# Optimizing an antibody Fv against an anti-sigma factor antagonist

Target, anti-sigma factor antagonist from a Spirochaetota bacterium: MKVEQRINYGYVIYDITGDITYDNFTEIEDAIKDTLPDNFINVVLNIERVPYINSSALGWLVKLMKEVNAKGYHFFLMNVNQEIMGLLKLTNTLQYFKIIPNEQVLVEKEKKKELDKILNEIEEEKQE

Starting binder, an antibody Fv with heavy and light chains: VH: EVQLQQSGPELVKPGASVKMSCKASGYTETDRLVHWNKQSHGKSLEWIGYISDSGVYSGYNHKFKGKATLTVDKSSSTAYMDVRTLTSEDSAVYYCGRGPGITLKYWGQGTTLTVSS VL: DVLMTQTPLSLPVSLGDQASISCRSSQTYLNSNVKIYVEWYLQKPGQSPKLLIYKNSNRASGVPDRFSGSGSGTDFTLKISRVEAEDLGVYYCFQNYVPPFTFGGGTKLEIK

Here is the predicted structure of the unmutated complex.
Amino acid sequence: MKVEQRINYGYVIYDITGDITYDNFTEIEDAIKDTLPDNFINVVLNIERVPYINSSALGWLVKLMKEVNAKGYHFFLMNVNQEIMGLLKLTNTLQYFKIIPNEQVLVEKEKKKELDKILNEIEEEKQE
Amino acid sequence: EVQLQQSGPELVKPGASVKMSCKASGYTETDRLVHWNKQSHGKSLEWIGYISDSGVYSGYNHKFKGKATLTVDKSSSTAYMDVRTLTSEDSAVYYCGRGPGITLKYWGQGTTLTVSS
Amino acid sequence: DVLMTQTPLSLPVSLGDQASISCRSSQTYLNSNVKIYVEWYLQKPGQSPKLLIYKNSNRASGVPDRFSGSGSGTDFTLKISRVEAEDLGVYYCFQNYVPPFTFGGGTKLEIK
């Protein structure tokens, strides 16, 4: 398993490659603990390249999500494949996760925020 | 007390690769990240990236992706940086650094790399 | 990438003077959820950088109280209330909250 951090669109994104298992899950916890900046509120696990999550790792992923949210962050999964989506539904854990379908959703959110900011600046200049 | 000992100076030819090391001592559980920085002669520092003590999680400055590769040998508490396809632009002092957390309190002494034809 | 711009590039002083060094981040993000914090480092000739200030205003252990950091938004300042000979060297601001982490260009504190 590999974990690579990046920041785009106001989100801290962890790109995970490989299966998530009980034996390797602590690396994701450690990555978040060591690298998540104090000022970010949006945290994403990108699981596009995660073929499989076993059932013991899933319960633990729910625990991680709850811990991150309790610190004032917003925890998301991104690019959840059909097999993992099915597992979340079967185990009744889907309801605990906020899911971003794909990265394009974040791109479009950022474009909208930039437009809104430009429009606010124009309104403020007119009120001078 | 954390101490970081880096490998000695390197003189290499263009097109070659070099692998430099950073060995930590006096340190175990609270600081998992090793950071690497480049300082060209007479210039500012550039952050290259970090790697965890496990070697599992990392982050790279996009400017150094494909140029630098970070690895770790857990058994010896040694981090490595491999710099490939060397040019004169790669001549610099390279520093390893460690936390606490994201703060670079501990620095190695630097490894001087000279790329000369 | 967040660009950190330091001013001045060179700061000549007499011993005992007050010194002030500025660091400005580029307009950082389209998203107001992200703030930049800075650290300050001193590098003396032939030495590794030494941490002075972290998270804008916190002095590192063993750093004299004549060093103070401040700032918010995009503007950050390091002040030295009474410059001593051991304070001479190059000062760098550094942001380590938004990858890629970035240093300022440096400010050389030197005798007039």

The site lies along the target's first strand (K2 to N8), the helix carrying E27, D30, A31, D34 and T35, the loop from P37 to F40, and a later helix from E110 to K117. It mixes many acidic side chains with a few apolar ones, chiefly V3, I7 and F40. In the starting model the heavy chain covers the first strand and the nearer helix, while the light chain reaches I7 and F40. Residues are numbered sequentially along each chain. All structures and binding effects here are computed with a model, not measured, and whether any of these designs really binds is unknown.

Each round mutates the parent, the best design so far, and the result replaces the parent only if its predicted binding improves.

## 1. Heavy Y50H

The first mutation replaces heavy Y50, in CDR-H2, with histidine. In the parent this tyrosine hydrogen-bonds to target Q5 and lies against target T35, so it bridges strand and helix. Owing to heavy Y50H, the complex is predicted to weaken severely, and the parent stays unchanged. The model gives no reliable placement for H50. Histidine's smaller, more polar ring probably cannot replace tyrosine's broad contact here.

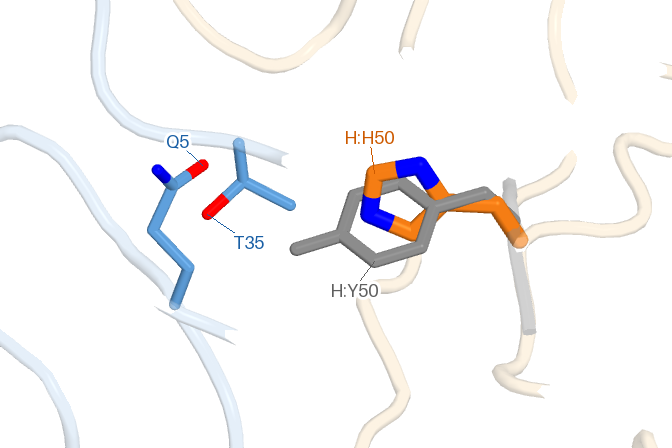
Close-up of heavy Y50H, with the old side chain in gray, the new one in orange, and target residues Q5 and T35 in blue. Only one of the repeated predictions is pictured each time, with dashes for its possible hydrogen bonds; the text follows the consensus of the predictions, so the two can differ.

## 2. Heavy S58T with light Y97T and P99L

Three mutations come together. Heavy S58, in CDR-H2, pairs through its backbone with the backbones of target V3 and Q5. In CDR-L3, light Y97 only grazes target P37 and D38, while light P99 rests on target I7. The variant with heavy S58T, light Y97T and light P99L has a higher predicted affinity for the target than the parent, and all three mutations are carried forward. T58 keeps the backbone pairing, T97 now meets target N39, and L99 covers both Q5 and I7. Leucine's larger apolar side chain may suit I7, but the round cannot divide the gain among the three.

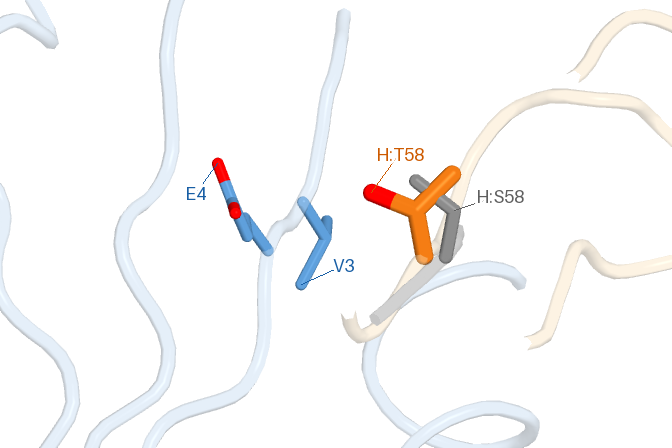
Close-up of heavy S58T, with target residues V3 and E4.

## 3. Light N31Y

Light N31, in CDR-L1, has no lasting contact with the target in the parent. The mutation places a tyrosine there. On a quick pass, light N31Y seems to help binding, as far as the prediction goes, and it joins the parent. Y31 lies over target I7, G10 and F40, and its side chain hydrogen-bonds to the backbone of I7. The likely reason is that a large aromatic ring with a polar group can use a surface that asparagine leaves empty.

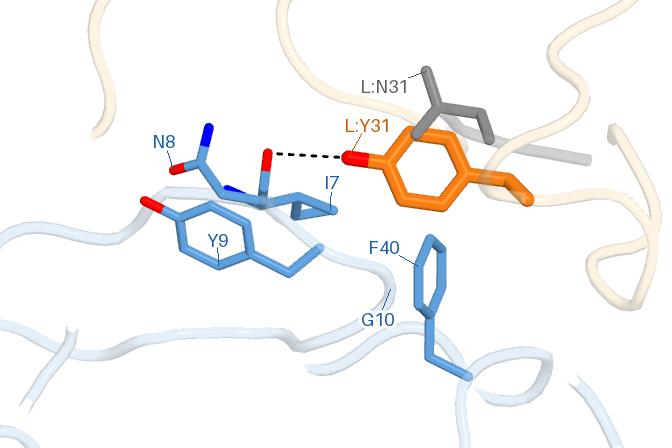
Close-up of light N31Y, with target residues I7, N8, Y9, G10 and F40.

## 4. Heavy Y57G with light V34Y and V98R

Heavy Y57, in CDR-H2, touches target V3, D30, A31 and D34 and hydrogen-bonds to D34. Light V34, in CDR-L1, and light V98, in CDR-L3, both rest against target F40. This round changes them to glycine, tyrosine and arginine respectively. Our model estimates that the three mutations together greatly diminish binding, so the parent stands. None of the new residues is placed with confidence. Glycine has no side chain to replace the tyrosine's contacts, which may contribute, but the separate effects cannot be told apart.

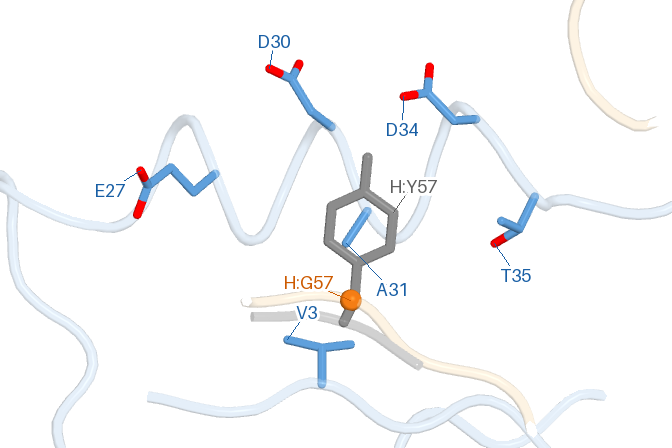
Close-up of heavy Y57G, with target residues V3, E27, D30, A31, D34 and T35.

## 5. Heavy Y57R with light L30V and Y31N

Heavy Y57 is mutated again, this time to arginine. Light L30, which touches target E110 from CDR-L1, becomes valine, and light Y31 returns to the asparagine of the starting design, giving up its contacts with I7, G10 and F40. The model's annotation for this binder is that it should bind the target worse than the parent, which is kept. R57 does find partners: it touches V3, D30 and A31 and forms salt bridges with E27 and D34. On the light chain, V30 loses its hold and N31 merely brushes target K113 and K117. The lost light-chain contacts may outweigh the new charge pairs, though the round does not isolate either.

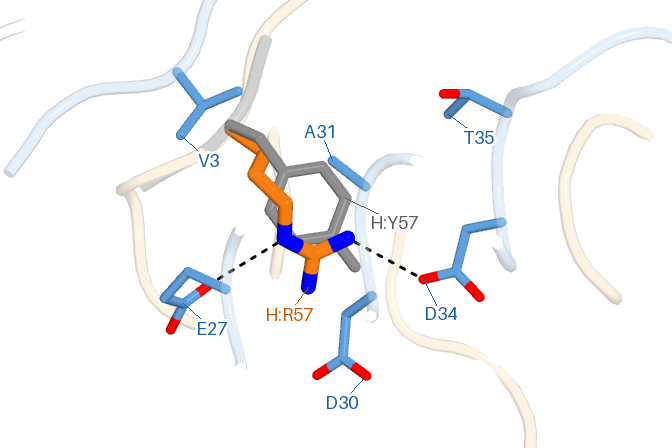
Close-up of heavy Y57R, with target residues V3, E27, D30, A31, D34 and T35.

## 6. Heavy D53L

Heavy D53 sits in CDR-H2 but makes no lasting contact with the target. The mutation exchanges its negative charge for an apolar side chain. Owing to heavy D53L, the complex is expected to weaken, and the parent is retained. L53 makes no lasting contact either, so the contacts do not explain the loss.

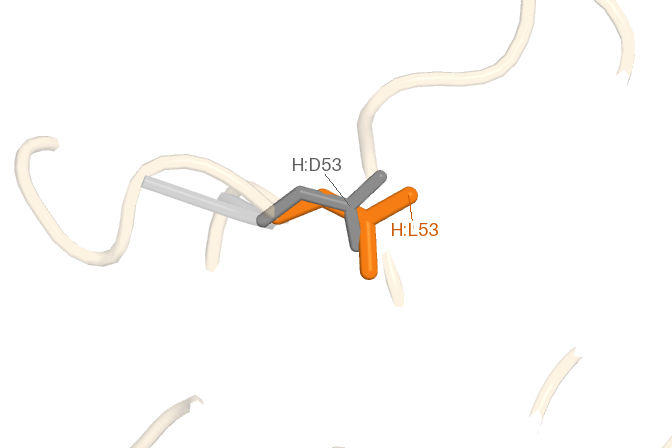
Close-up of heavy D53L, where no target residue is close enough to be drawn.

## 7. Heavy Y57V

Here heavy Y57 changes alone, to valine. The parent's tyrosine still spans target V3, D30, A31 and D34, with its hydrogen bond to D34. The heavy Y57V variant has a far lower predicted affinity for the target than the parent, which remains in place. V57 has no dependable position in the model. Valine is apolar enough for V3 and A31, but it is smaller than tyrosine and cannot hydrogen-bond to D34 through its side chain, which probably accounts for the loss.

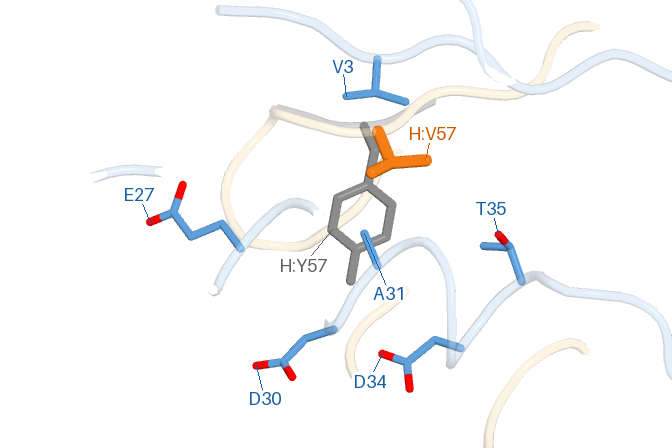
Close-up of heavy Y57V, with target residues V3, E27, D30, A31, D34 and T35.

## 8. Light Y29R

Light Y29, in CDR-L1, lies near the target's later helix without a lasting contact in the parent. The mutation introduces a positive charge close to target E114. On a quick pass, light Y29R seems to hurt binding in the model's prediction, and it is not carried forward. Yet R29 does reach E114, touching it and forming a salt bridge. The contacts therefore do not explain the result; a new charge pair is not a predicted gain by itself.

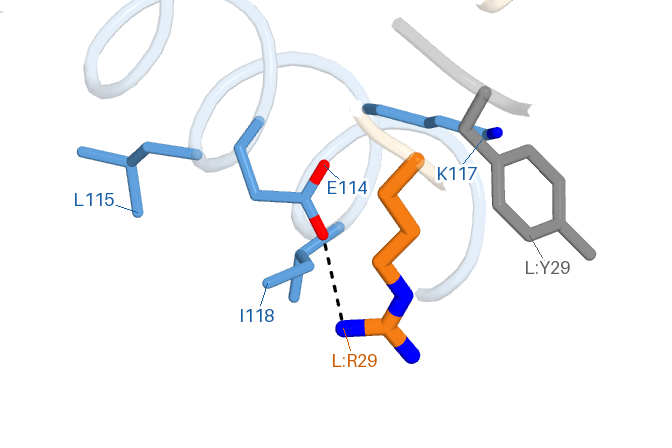
Close-up of light Y29R, with target residues E114, L115, K117 and I118.

## 9. Heavy R32S and L33M with light Y31R

Heavy R32, in CDR-H1, forms salt bridges with target D30 and D34, although target K33 is a like charge nearby. Its neighbor, heavy L33, rests on D34. Light Y31 holds I7, G10 and F40. The three become serine, methionine and arginine. Our model estimates that this combination diminishes binding by a large margin, and the parent is unchanged. None of the three new side chains has a trustworthy placement. Serine cannot replace the arginine's positive charge beside two aspartates, a plausible part of the loss, but the shares remain unknown.

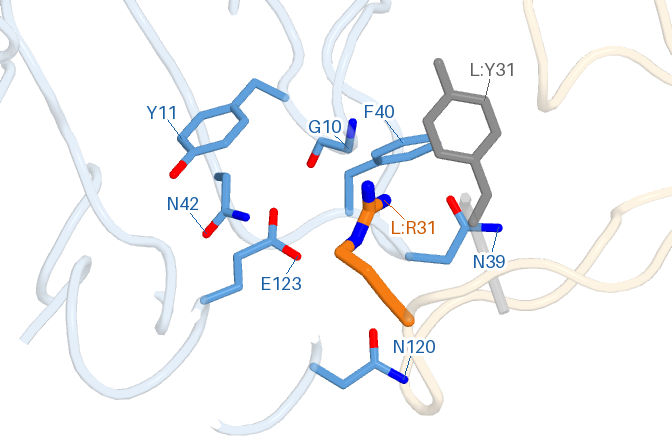
Close-up of light Y31R, laid onto the earlier design's pose, with target residues G10, Y11, N39, F40, N42, N120 and E123.

## 10. Light Y31H

Light Y31 now changes alone, to histidine. In the parent it covers target I7, G10 and F40 and hydrogen-bonds to the I7 backbone. The annotation for light Y31H is a binder predicted to bind the target worse, so the tyrosine stays. H31 makes only slight contact with Y9, G10, E110 and K113, and neighboring light L30 loses its contact with E110. Histidine's smaller, more polar ring likely covers this partly apolar patch less well.

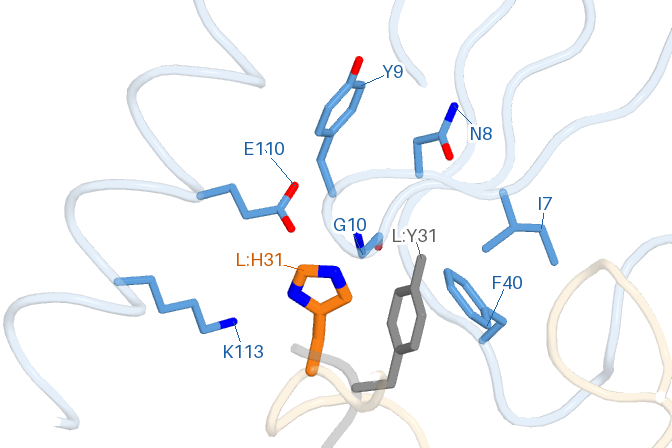
Close-up of light Y31H, with target residues I7, N8, Y9, G10, F40, E110 and K113.

## 11. Heavy Y50H on the current parent

The first round's mutation returns, now on a parent with a changed light chain and heavy T58. Heavy Y50 again hydrogen-bonds to target Q5 and rests on T35. Owing to heavy Y50H, the complex is again predicted to weaken severely, and the parent holds. H50 keeps only a faint touch on T35. Heavy Y57 shifts toward E4, Q5 and T35, losing its contact with D30 and its hydrogen bond to D34. Tyrosine's larger ring at position 50 probably helps keep this neighborhood in order.

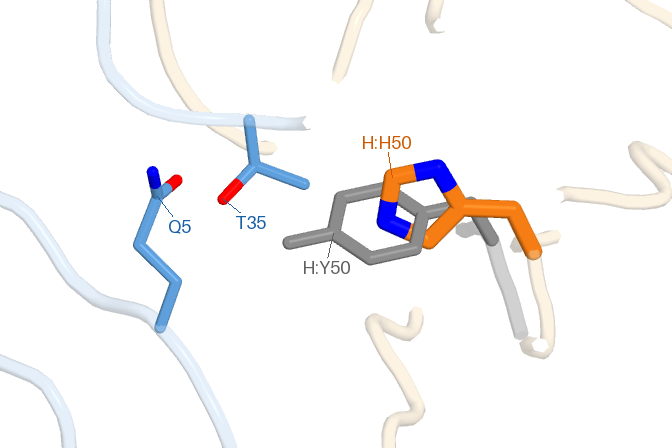
Close-up of heavy Y50H on the later parent, with target residues Q5 and T35.

## 12. Heavy R32N

This round tests heavy R32 by itself. The arginine pairs with target D30 and D34, and asparagine keeps polarity but removes the charge. The heavy R32N variant has a far lower predicted affinity for the target than the parent, and the arginine remains. The model cannot place N32 confidently. Losing the positive charge opposite two acidic residues is the likely cause.

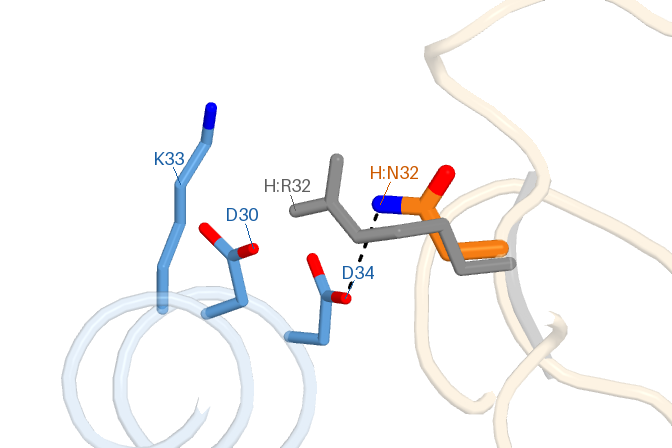
Close-up of heavy R32N, with target residues D30, K33 and D34.

## 13. Heavy R32Y, Y57N and I102Y

Three heavy-chain residues change together. R32 gives up its salt bridges with target D30 and D34 for a tyrosine; Y57 gives up its contacts with V3, D30, A31 and D34 for an asparagine; and I102, in CDR-H3, which just reaches D34, becomes tyrosine. On a quick pass, the set seems to hurt binding badly, again as a prediction, and none of it is kept. All three new residues lack a settled pose. The lost charge at 32 and the lost aromatic ring at 57 may both matter, but the effect of I102Y cannot be separated.

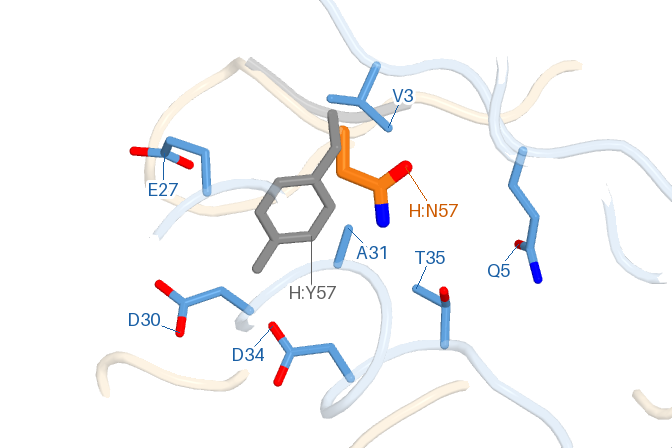
Close-up of heavy Y57N, laid onto the earlier design's pose, with target residues V3, Q5, E27, D30, A31, D34 and T35.

## 14. Light V98L

Light V98, in CDR-L3, rests on target F40. The mutation enlarges it to leucine while keeping it apolar. Our model estimates that light V98L boosts binding, and it enters the parent. L98 itself only skims I7. The gains appear nearby: light Y29 now touches K113 and hydrogen-bonds to E114, while light Y31 moves its hydrogen bond from the I7 backbone to that of G10. Heavy L33 loses D34. The larger side chain may help CDR-L1 settle, though that is only an inference.

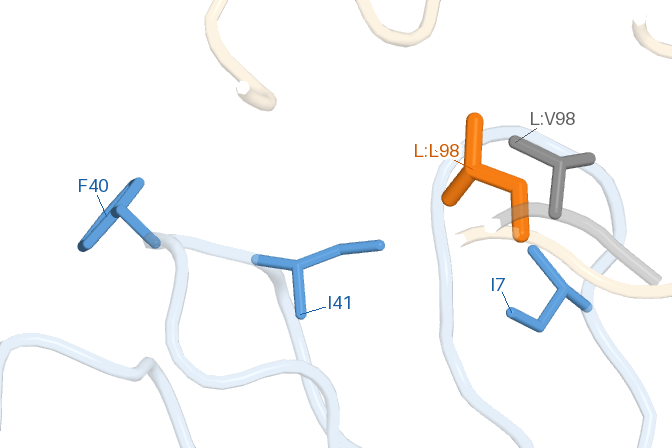
Close-up of light V98L, with target residues I7, F40 and I41.

## 15. Light Y37E

Light Y37, in CDR-L1, lies against target D38. The mutation puts a glutamate in its place. The annotation for light Y37E is a binder predicted to bind the target far worse, so the parent keeps its tyrosine. E37 has no reliable pose. A negative charge facing D38 would probably be repelled, and the aromatic contact is lost as well.

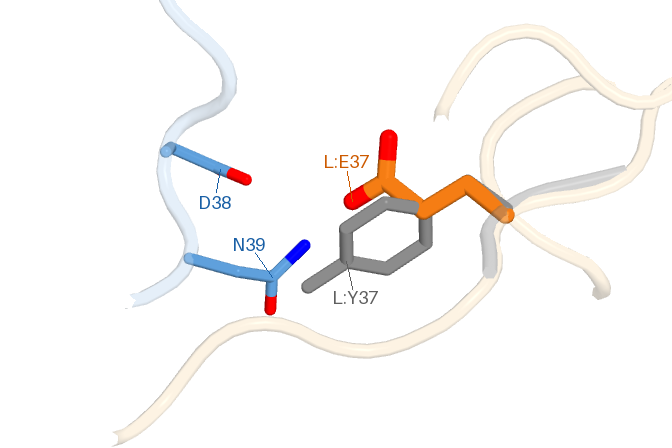
Close-up of light Y37E, laid onto the earlier design's pose, with target residues D38 and N39.

## 16. Light L30S

Light L30 touches target Y9 and E110 in the current parent. The mutation exchanges this apolar side chain for a small polar one. Owing to light L30S, the complex is predicted to weaken, and leucine is retained. S30 hydrogen-bonds to E110, and heavy L33 regains D34, but light Y29 loses its contacts with K113 and E114. Serine is probably too small and polar to replace leucine's contact with Y9.

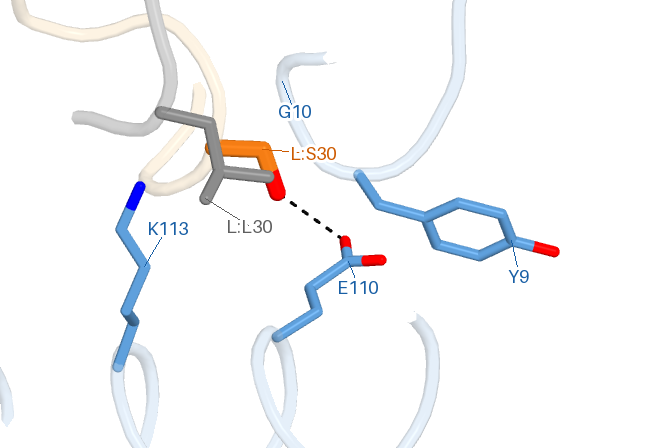
Close-up of light L30S, with target residues Y9, G10, E110 and K113.

## The final design

The overall best is the parent left by round 14, carrying heavy S58T and light N31Y, Y97T, V98L and P99L. Its predicted binding is far better than that of the starting design.

Final binder, heavy and light chains: VH: EVQLQQSGPELVKPGASVKMSCKASGYTETDRLVHWNKQSHGKSLEWIGYISDSGVYTGYNHKFKGKATLTVDKSSSTAYMDVRTLTSEDSAVYYCGRGPGITLKYWGQGTTLTVSS VL: DVLMTQTPLSLPVSLGDQASISCRSSQTYLYSNVKIYVEWYLQKPGQSPKLLIYKNSNRASGVPDRFSGSGSGTDFTLKISRVEAEDLGVYYCFQNTLLPFTFGGGTKLEIK

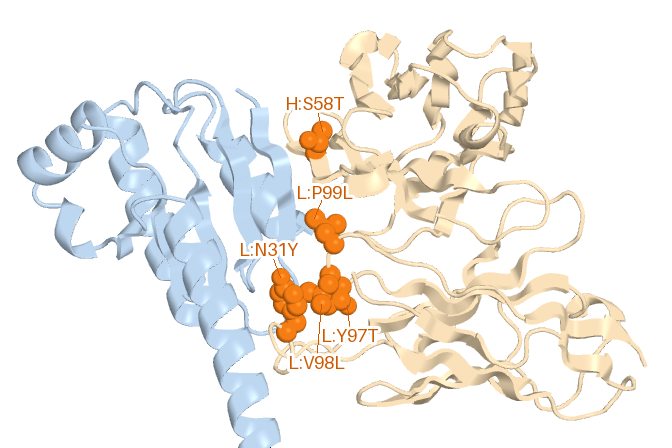
The whole final complex, with the target in pale blue, the binder in pale orange, and the side chains that differ from the start as orange spheres.

## What this target wants from a binder

On the heavy chain, the predictions favor a positive charge at position 32, facing target D30 and D34; asparagine alone fails badly in the model, as do the combinations carrying serine or tyrosine. They favor tyrosine at 50, against Q5 and T35, and at 57, where an aromatic ring with a polar group serves V3, A31 and D34 together. Valine alone at 57 is predicted to be far worse, and no combination replacing that tyrosine improves on its parent. The backbone pairing of residues 56 and 58 with the first strand also looks worth preserving, though no round disrupts it directly.

On the light chain, the predictions favor tyrosine at 31, over I7 and G10, an apolar leucine at 30, and an aromatic residue rather than an acid at 37, beside D38. Leucine is favored over valine at 98. Leucine at 99 suits the apolar I7, but its gain arrived with two other mutations.

The acidic surface makes added negative charge a poor prospect, as light Y37E suggests. Added positive charge is no sure remedy, since light Y29R forms a salt bridge and is still predicted to lose. Heavy D53 is best left alone, for reasons the contacts do not show.